Scientist: How does a binder grip a surface where oily side chains sit right beside charged ones? It has to cover the first kind without stranding the second away from water. That is the problem at this site on a chemokine interleukin-8-like domain-containing protein from the fish group Percomorphaceae. The binder is a nanobody, and numbering runs sequentially along each chain.

The target sequence is: MSLKILSIALLLLSSCCHSSARPGSKSPCCAVVTSVDMSPEVVGQTYSEQAARGPCVKAIIFNTEFGALCADPDARWVKDLTAKMMKV

The starting nanobody is: EVQLVESGGGVVQPGGSLRLSCAASGSIYDIKLMAWYRQAPGKQRELVALITSRGFIGSADSVKGRFTISRVNAKDTVYLQMNSLRPEDTALYYCYMTQKRYDELSDYWGQGTLVTVSS

In silico complex, binder last:
Amino acid sequence: MSLKILSIALLLLSSCCHSSARPGSKSPCCAVVTSVDMSPEVVGQTYSEQAARGPCVKAIIFNTEFGALCADPDARWVKDLTAKMMKV
Amino acid sequence: EVQLVESGGGVVQPGGSLRLSCAASGSIYDIKLMAWYRQAPGKQRELVALITSRGFIGSADSVKGRFTISRVNAKDTVYLQMNSLRPEDTALYYCYMTQKRYDELSDYWGQGTLVTVSS
Repeated sequence: MSLKILSIALLLLSSCCHSSARPGSKSPCCAVVTSVDMSPEVVGQTYSEQAARGPCVKAIIFNTEFGALCADPDARWVKDLTAKMMKV
Repeated sequence: EVQLVESGGGVVQPGGSLRLSCAASGSIYDIKLMAWYRQAPGKQRELVALITSRGFIGSADSVKGRFTISRVNAKDTVYLQMNSLRPEDTALYYCYMTQKRYDELSDYWGQGTLVTVSS
């Protein structure tokens, strides 16, 4: 592995672990998803899908009172909930 | 601005217990969610447990039955009671908060508190 690749990887890890990595700003995409059942917190009747691309992972995006929720498409609760909602 | 200060980390033997605390201070408006995340060396940061302003509690499957998140409303403080600790729970534990002011949501992270579970 070249020194430049290692330096970029260390820089990305440092930026990822920075204590103020996203203080109140929007994230461009879901980079991580959760399988935690958040059905009770989902609001509205719509969801969206994100295809895997670059740093972004395949995700179902729900709305909540605390912002966009990046959910694991393979989780049972996600499949059950999206069956009742409209994809946008 | 909000500051989140974690405490309670340390070294503990497998099977032991620790209680993490996170105090929020500064410009507190309408806290919507408080959570604990953790990151082990070489791994991605992962959600451990969360509690919402509506009283919903969620946790990762790997910690269900062992970790309990709670919140003291009057103090803007969240706790993580960790029981039956395992070596795989070794990680830097971060407090996280989302709050709302008017129509704007803001996210805040603590500096982290280290938990080491080893013999």

Colleague: Every structure and binding outcome here is a prediction, with no measurement behind it. In the starting model, the binder's Leu33 and Leu105 rest against the target's Phe66, and its Leu50 against Met38. Binder Phe56 covers the target's Met38, Pro40 and Glu41, while Thr52 touches Phe66 and hydrogen-bonds to Glu41. Salt bridges join binder Lys32 to target Glu65, and binder Asp107 to target Arg22.

Scientist: Each step makes a substitution in the binder and compares it with the baseline, the best design so far. What does Arg54→Phe do in CDR2?

Colleague: Computed binding goes down. Arg54 only grazes the target's Pro40, Glu41, Val43 and Glu65, yet with phenylalanine the complex has no reliable placement. Positive charge near those glutamates may matter even without close contact. Arginine stays.

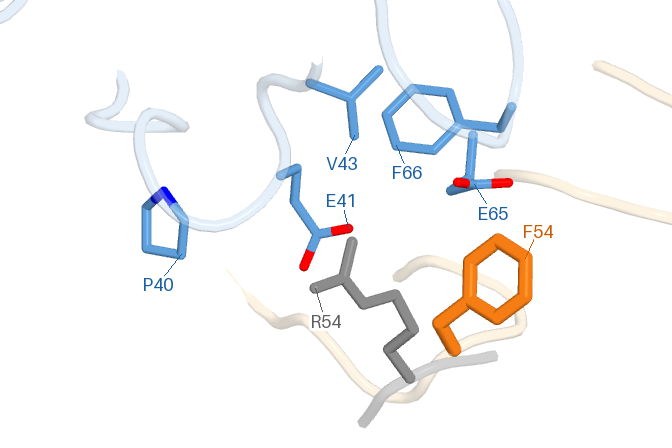
Arg54→Phe near target Pro40, Glu41, Val43, Glu65 and Phe66, with the old side chain gray, the new one orange and target residues blue. Each close-up shows one of several predicted models, with close polar atoms joined by dashes; the text counts only contacts that most of the models share.

Scientist: And Leu50→Asp, in the same loop?

Colleague: It is predicted to bind worse, so leucine remains. Leu50 lies against the target's Met38, and the aspartate variant cannot be positioned with confidence. A carboxylate there would probably shed water and get no charged partner in return.

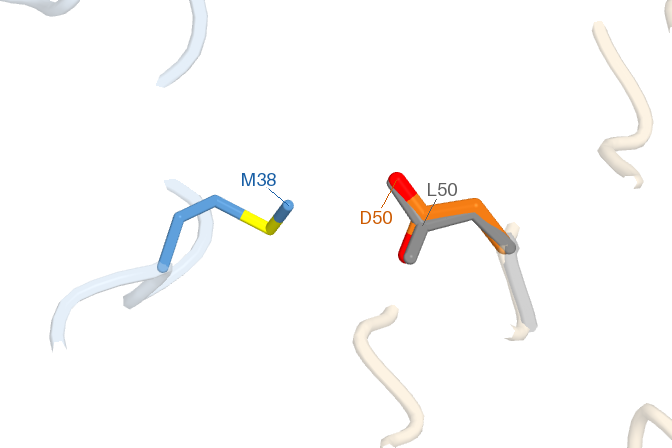
Leu50→Asp beside target Met38, with the variant laid onto the earlier design's pose.

Scientist: What about Arg54→Lys?

Colleague: Computed binding is about the same, and the baseline keeps arginine. The pose moves, but lysine still brushes the target's Pro40, Glu41 and Glu65, no longer reaching Val43. This suggests that either long, positive side chain suits the acidic surroundings.

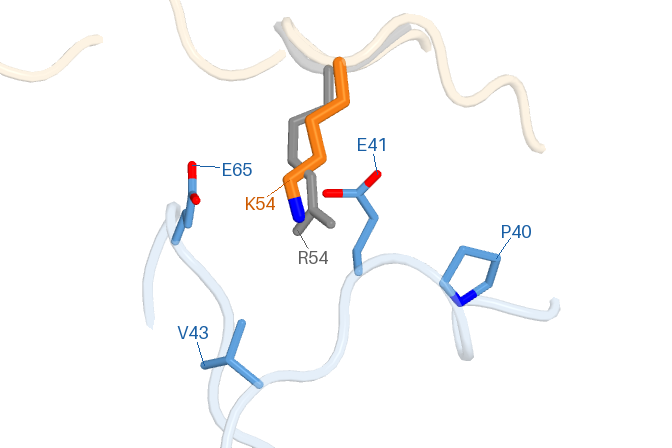
Arg54→Lys near target Pro40, Glu41, Val43 and Glu65.

Scientist: How does Asp107→Tyr fare in CDR3?

Colleague: Computed binding goes up, and this becomes the baseline. Aspartate's salt bridge to the target's Arg22 disappears, the binder shifts, and tyrosine makes only glancing contact with target Phe66 and Gly67. Those contacts alone don't explain the gain. An exposed salt bridge can be worth little, since water already satisfies both charges.

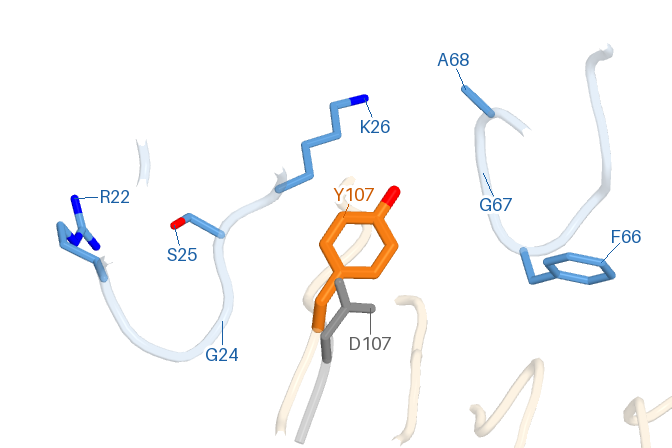
Asp107→Tyr with target Arg22, Gly24, Ser25, Lys26, Phe66, Gly67 and Ala68.

Scientist: What happens with Lys32→His in CDR1?

Colleague: The variant is predicted to bind far worse and is dropped. In the baseline, Lys32 pairs with the target's Glu65 and also leans on Phe66. With histidine, no dependable pose emerges. Being shorter and mostly uncharged at neutral pH, it probably cannot do both jobs.

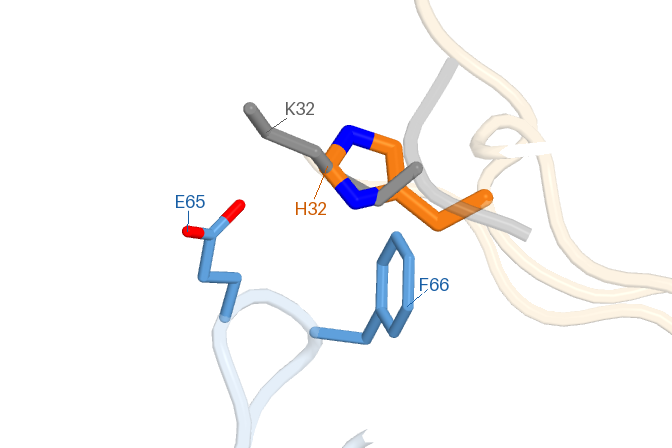
Lys32→His beside target Glu65 and Phe66.

Scientist: And Phe56→Ile in CDR2?

Colleague: Computed binding goes down, so phenylalanine stays. Its ring spans the target's Met38, Pro40 and Glu41, whereas isoleucine leaves the binder's placement uncertain. Both are hydrophobic, so the difference probably lies in the ring's broad, flat shape.

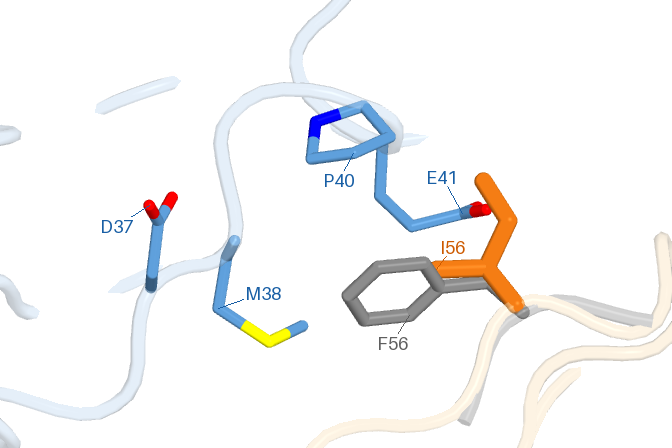
Phe56→Ile near target Asp37, Met38, Pro40 and Glu41, with the variant laid onto the earlier design's pose.

Scientist: What comes of Ser106→Leu in CDR3?

Colleague: Computed binding is essentially unchanged, and serine is retained. Neither side chain keeps a consistent contact with the target. The pose shifts and binder Tyr107 settles against target Gly24, but with no net benefit.

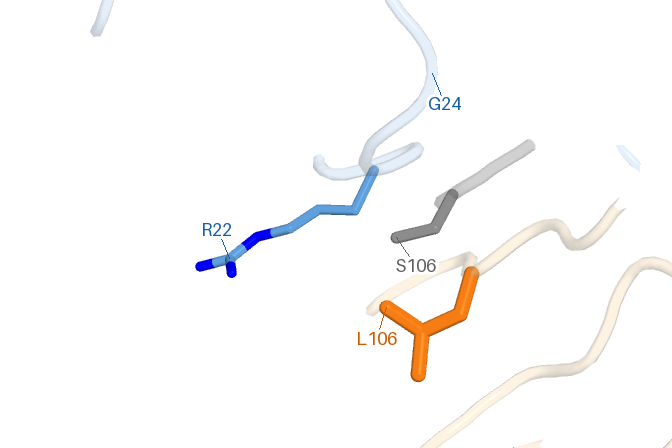
Ser106→Leu with target Arg22 and Gly24.

Scientist: Next door, what does Leu105→Trp do?

Colleague: That design is predicted to bind worse, and leucine stays. Leucine touches the target's Phe66, while tryptophan spreads over Glu65, Phe66 and Gly67. In the altered pose, binder Tyr37 reaches target Val32 and binder Arg54 pairs with Glu65. However, Lys32 loses its own bridge to Glu65, and Thr52 loses its hydrogen bond and packing with Glu41. The bulky ring seems to gain contact at the expense of the surrounding fit.

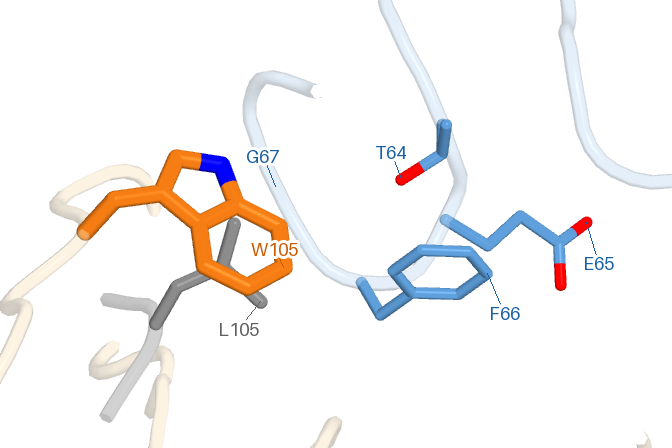
Leu105→Trp beside target Thr64, Glu65, Phe66 and Gly67.

Scientist: How about Leu50→Phe?

Colleague: Computed binding goes down, leaving the baseline as it is. Phenylalanine keeps leucine's contact with the target's Met38 and adds Val36, but the binder moves and its Phe56 comes off Met38. Together with the aspartate result, this suggests that position 50 needs a nonpolar side chain of moderate size.

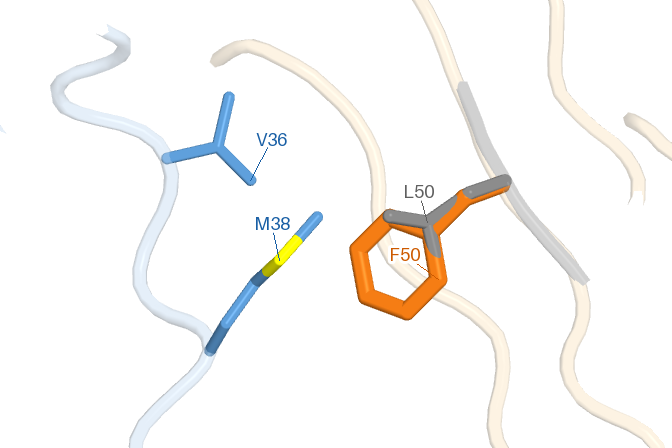
Leu50→Phe near target Val36 and Met38, with the old binder laid onto the new pose.

Scientist: And Gly58→Lys, also in CDR2?

Colleague: Computed binding goes down sharply, so glycine remains. Gly58 just skims the target's Val36, and the lysine variant has no trustworthy pose. There may be no room for a long, charged side chain, or the backbone may need glycine's flexibility. This step can't separate those explanations.

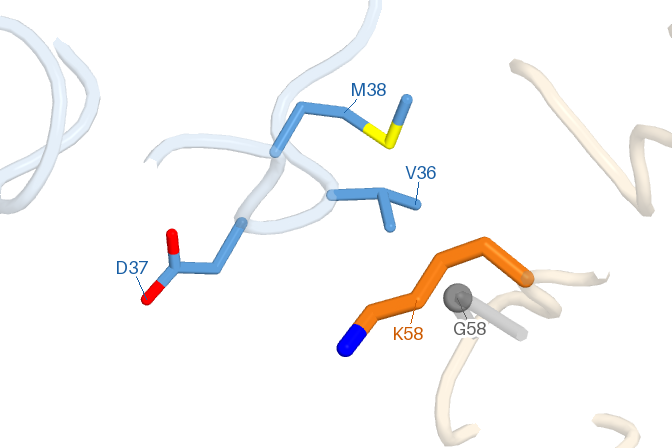
Gly58→Lys near target Val36, Asp37 and Met38.

Scientist: What does Thr98→Val do in CDR3?

Colleague: It is predicted to bind better and joins Tyr107 in the baseline. Threonine hardly reaches the target's Phe66, while valine sits against it in an adjusted pose. The two are nearly the same shape, with a methyl replacing a hydroxyl, so the gain plausibly comes from giving the ring a fully nonpolar neighbor.

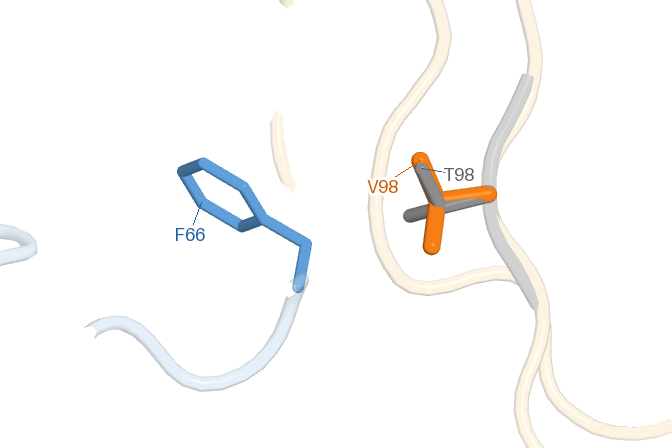
Thr98→Val beside target Phe66, with the old binder laid onto the new pose.

Scientist: And Leu33→Ala in CDR1?

Colleague: Computed binding goes up, and alanine is carried forward. Like leucine, it touches the target's Phe66. As the pose changes, binder Leu50 also reaches Phe66 and binder Tyr107 comes to rest on target Gly24. The smaller side chain may let the ring nestle further in among the binder's other residues.

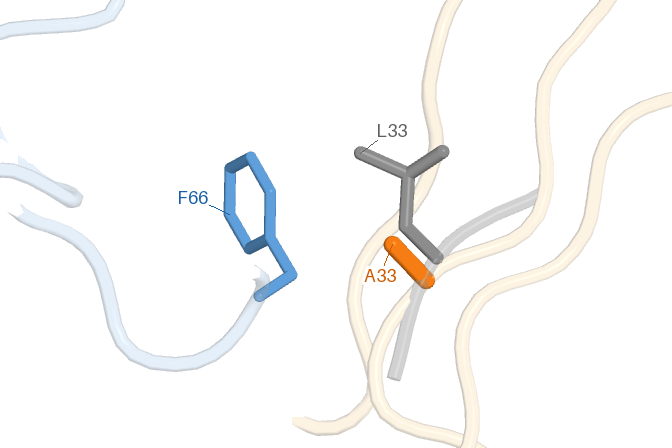
Leu33→Ala beside target Phe66.

Scientist: On that baseline, what is the effect of Phe56→Leu?

Colleague: The design is predicted to bind much worse, and Phe56 stays. The baseline ring still covers the target's Met38, Pro40 and Glu41, but with leucine no convincing arrangement appears. As with isoleucine, a branched aliphatic group seems a poor replacement for an aromatic face.

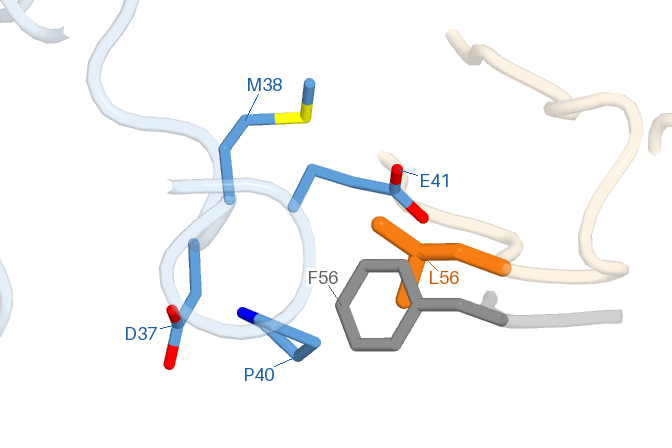
Phe56→Leu near target Asp37, Met38, Pro40 and Glu41.

Scientist: What about Leu105→Ser?

Colleague: Computed binding goes down steeply, so leucine is kept. Serine gives up leucine's contact with the target's Phe66 and only brushes Glu65. The binder shifts, and its Lys32 also leaves Phe66. A small polar group probably leaves that side of the ring poorly covered.

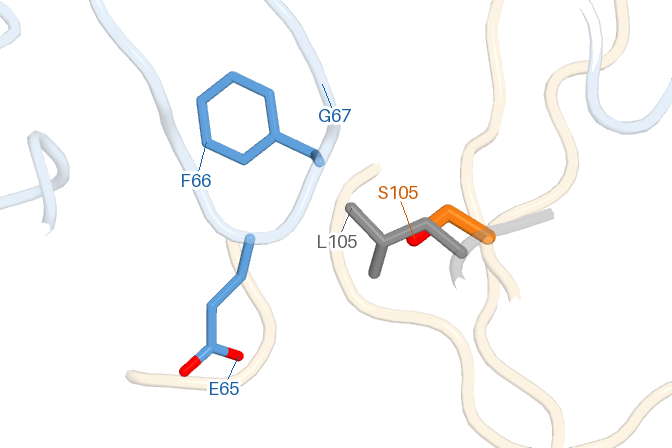
Leu105→Ser near target Glu65, Phe66 and Gly67.

Scientist: How does Arg54→Tyr turn out?

Colleague: It is predicted to bind far worse, and arginine stays. In this baseline, Arg54 forms a salt bridge with the target's Glu41. Tyrosine makes a hydrogen bond there instead, and in the shifted pose binder Lys32 loses Phe66 and Tyr107 loses Gly24. With lysine tolerated and both neutral rings disfavored, positive charge on a flexible chain looks like the useful feature.

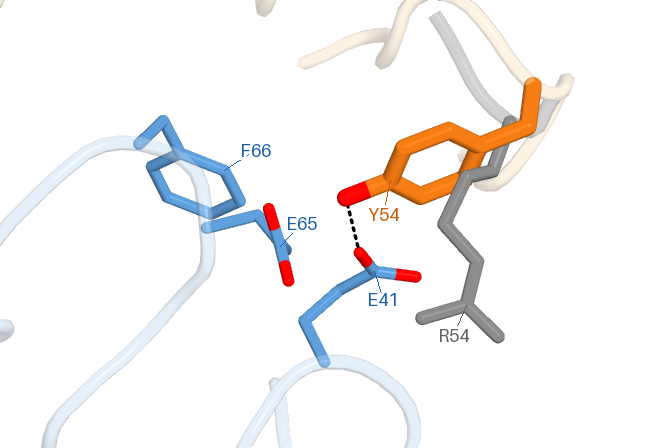
Arg54→Tyr near target Glu41, Glu65 and Phe66, with the old binder laid onto the new pose.

Scientist: And Lys32→Arg?

Colleague: Computed binding holds roughly steady, so the baseline keeps lysine. Despite a shift in pose, arginine preserves both the bridge to the target's Glu65 and the contact with Phe66. It has the reach and dependable charge that histidine lacks, which probably explains the difference.

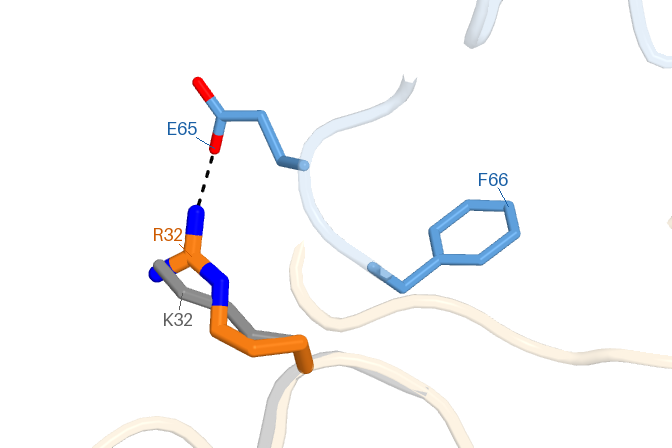
Lys32→Arg beside target Glu65 and Phe66, with the old binder laid onto the new pose.

Scientist: What happens with Leu105→Tyr?

Colleague: Computed binding goes down, and leucine remains. Tyrosine retains contact with the target's Phe66, adds Gly67 and hydrogen-bonds to the backbone of Glu65. But the binder moves, taking its Val98 off Phe66 and its Tyr107 off Gly24. As with tryptophan, a larger residue appears to disturb contacts elsewhere.

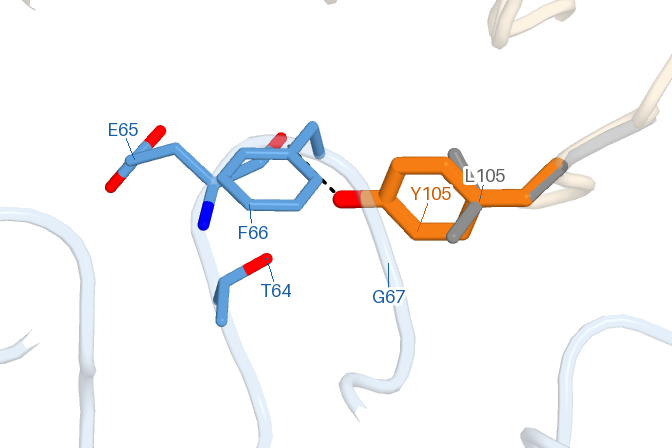
Leu105→Tyr near target Thr64, Glu65, Phe66 and Gly67, with the old binder laid onto the new pose.

Scientist: And Thr52→Lys in CDR2?

Colleague: That variant is predicted to bind much worse and is set aside. Thr52 fits against both the target's Glu41 and Phe66, while lysine yields no credible pose. A nearby glutamate might seem to invite a positive charge, but the space is probably too tight for so long a side chain.

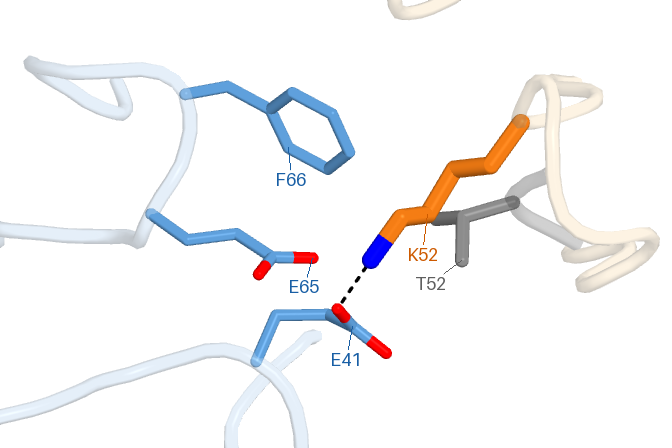
Thr52→Lys near target Glu41, Glu65 and Phe66.

Scientist: So which design comes out best overall?

Colleague: The one carrying Asp107→Tyr, Thr98→Val and Leu33→Ala. It is predicted to bind far better than the starting nanobody, though confidence in its modelled interface is only moderate. Its Tyr107 lies against the target's Gly24 and Lys26, and its framework residues Gln44 and Leu47 touch target Val32 and Val36, respectively.

Its sequence is: EVQLVESGGGVVQPGGSLRLSCAASGSIYDIKAMAWYRQAPGKQRELVALITSRGFIGSADSVKGRFTISRVNAKDTVYLQMNSLRPEDTALYYCYMVQKRYDELSYYWGQGTLVTVSS

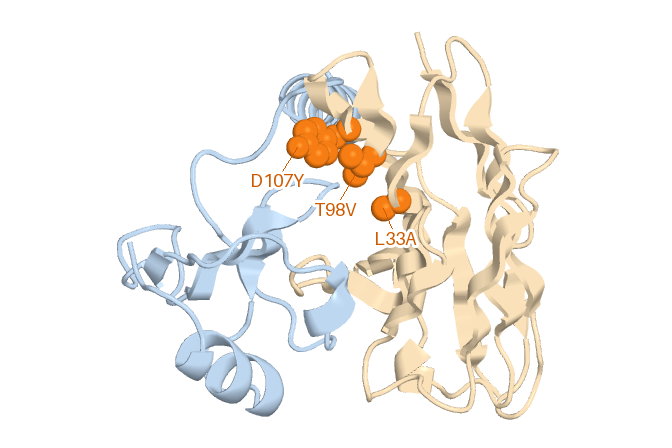
The whole final complex, with the target pale blue, the binder pale orange and the side chains that differ from the start shown as orange spheres.

Scientist: Then what does this target want from a binder?

Colleague: The predictions favor a close-fitting, largely nonpolar pocket around the target's Phe66, with a small alanine at binder position 33, valine at 98, leucine at 50 and 105, and a compact threonine at 52. They favor an aromatic ring at 56 over the target's Met38, Pro40 and Glu41. At binder positions 32 and 54, long positive side chains, lysine or arginine, suit the target's Glu65 and Glu41. Tyrosine is preferred to aspartate at 107, while 106 shows no preference between serine and leucine.

The predictions argue against aspartate at 50, serine at 105, histidine at 32, neutral rings at 54, branched aliphatic residues at 56, and lysine at 52 or 58. They also disfavor aromatic bulk at 50 and 105, where the contacts a larger side chain gains come with losses elsewhere in the interface.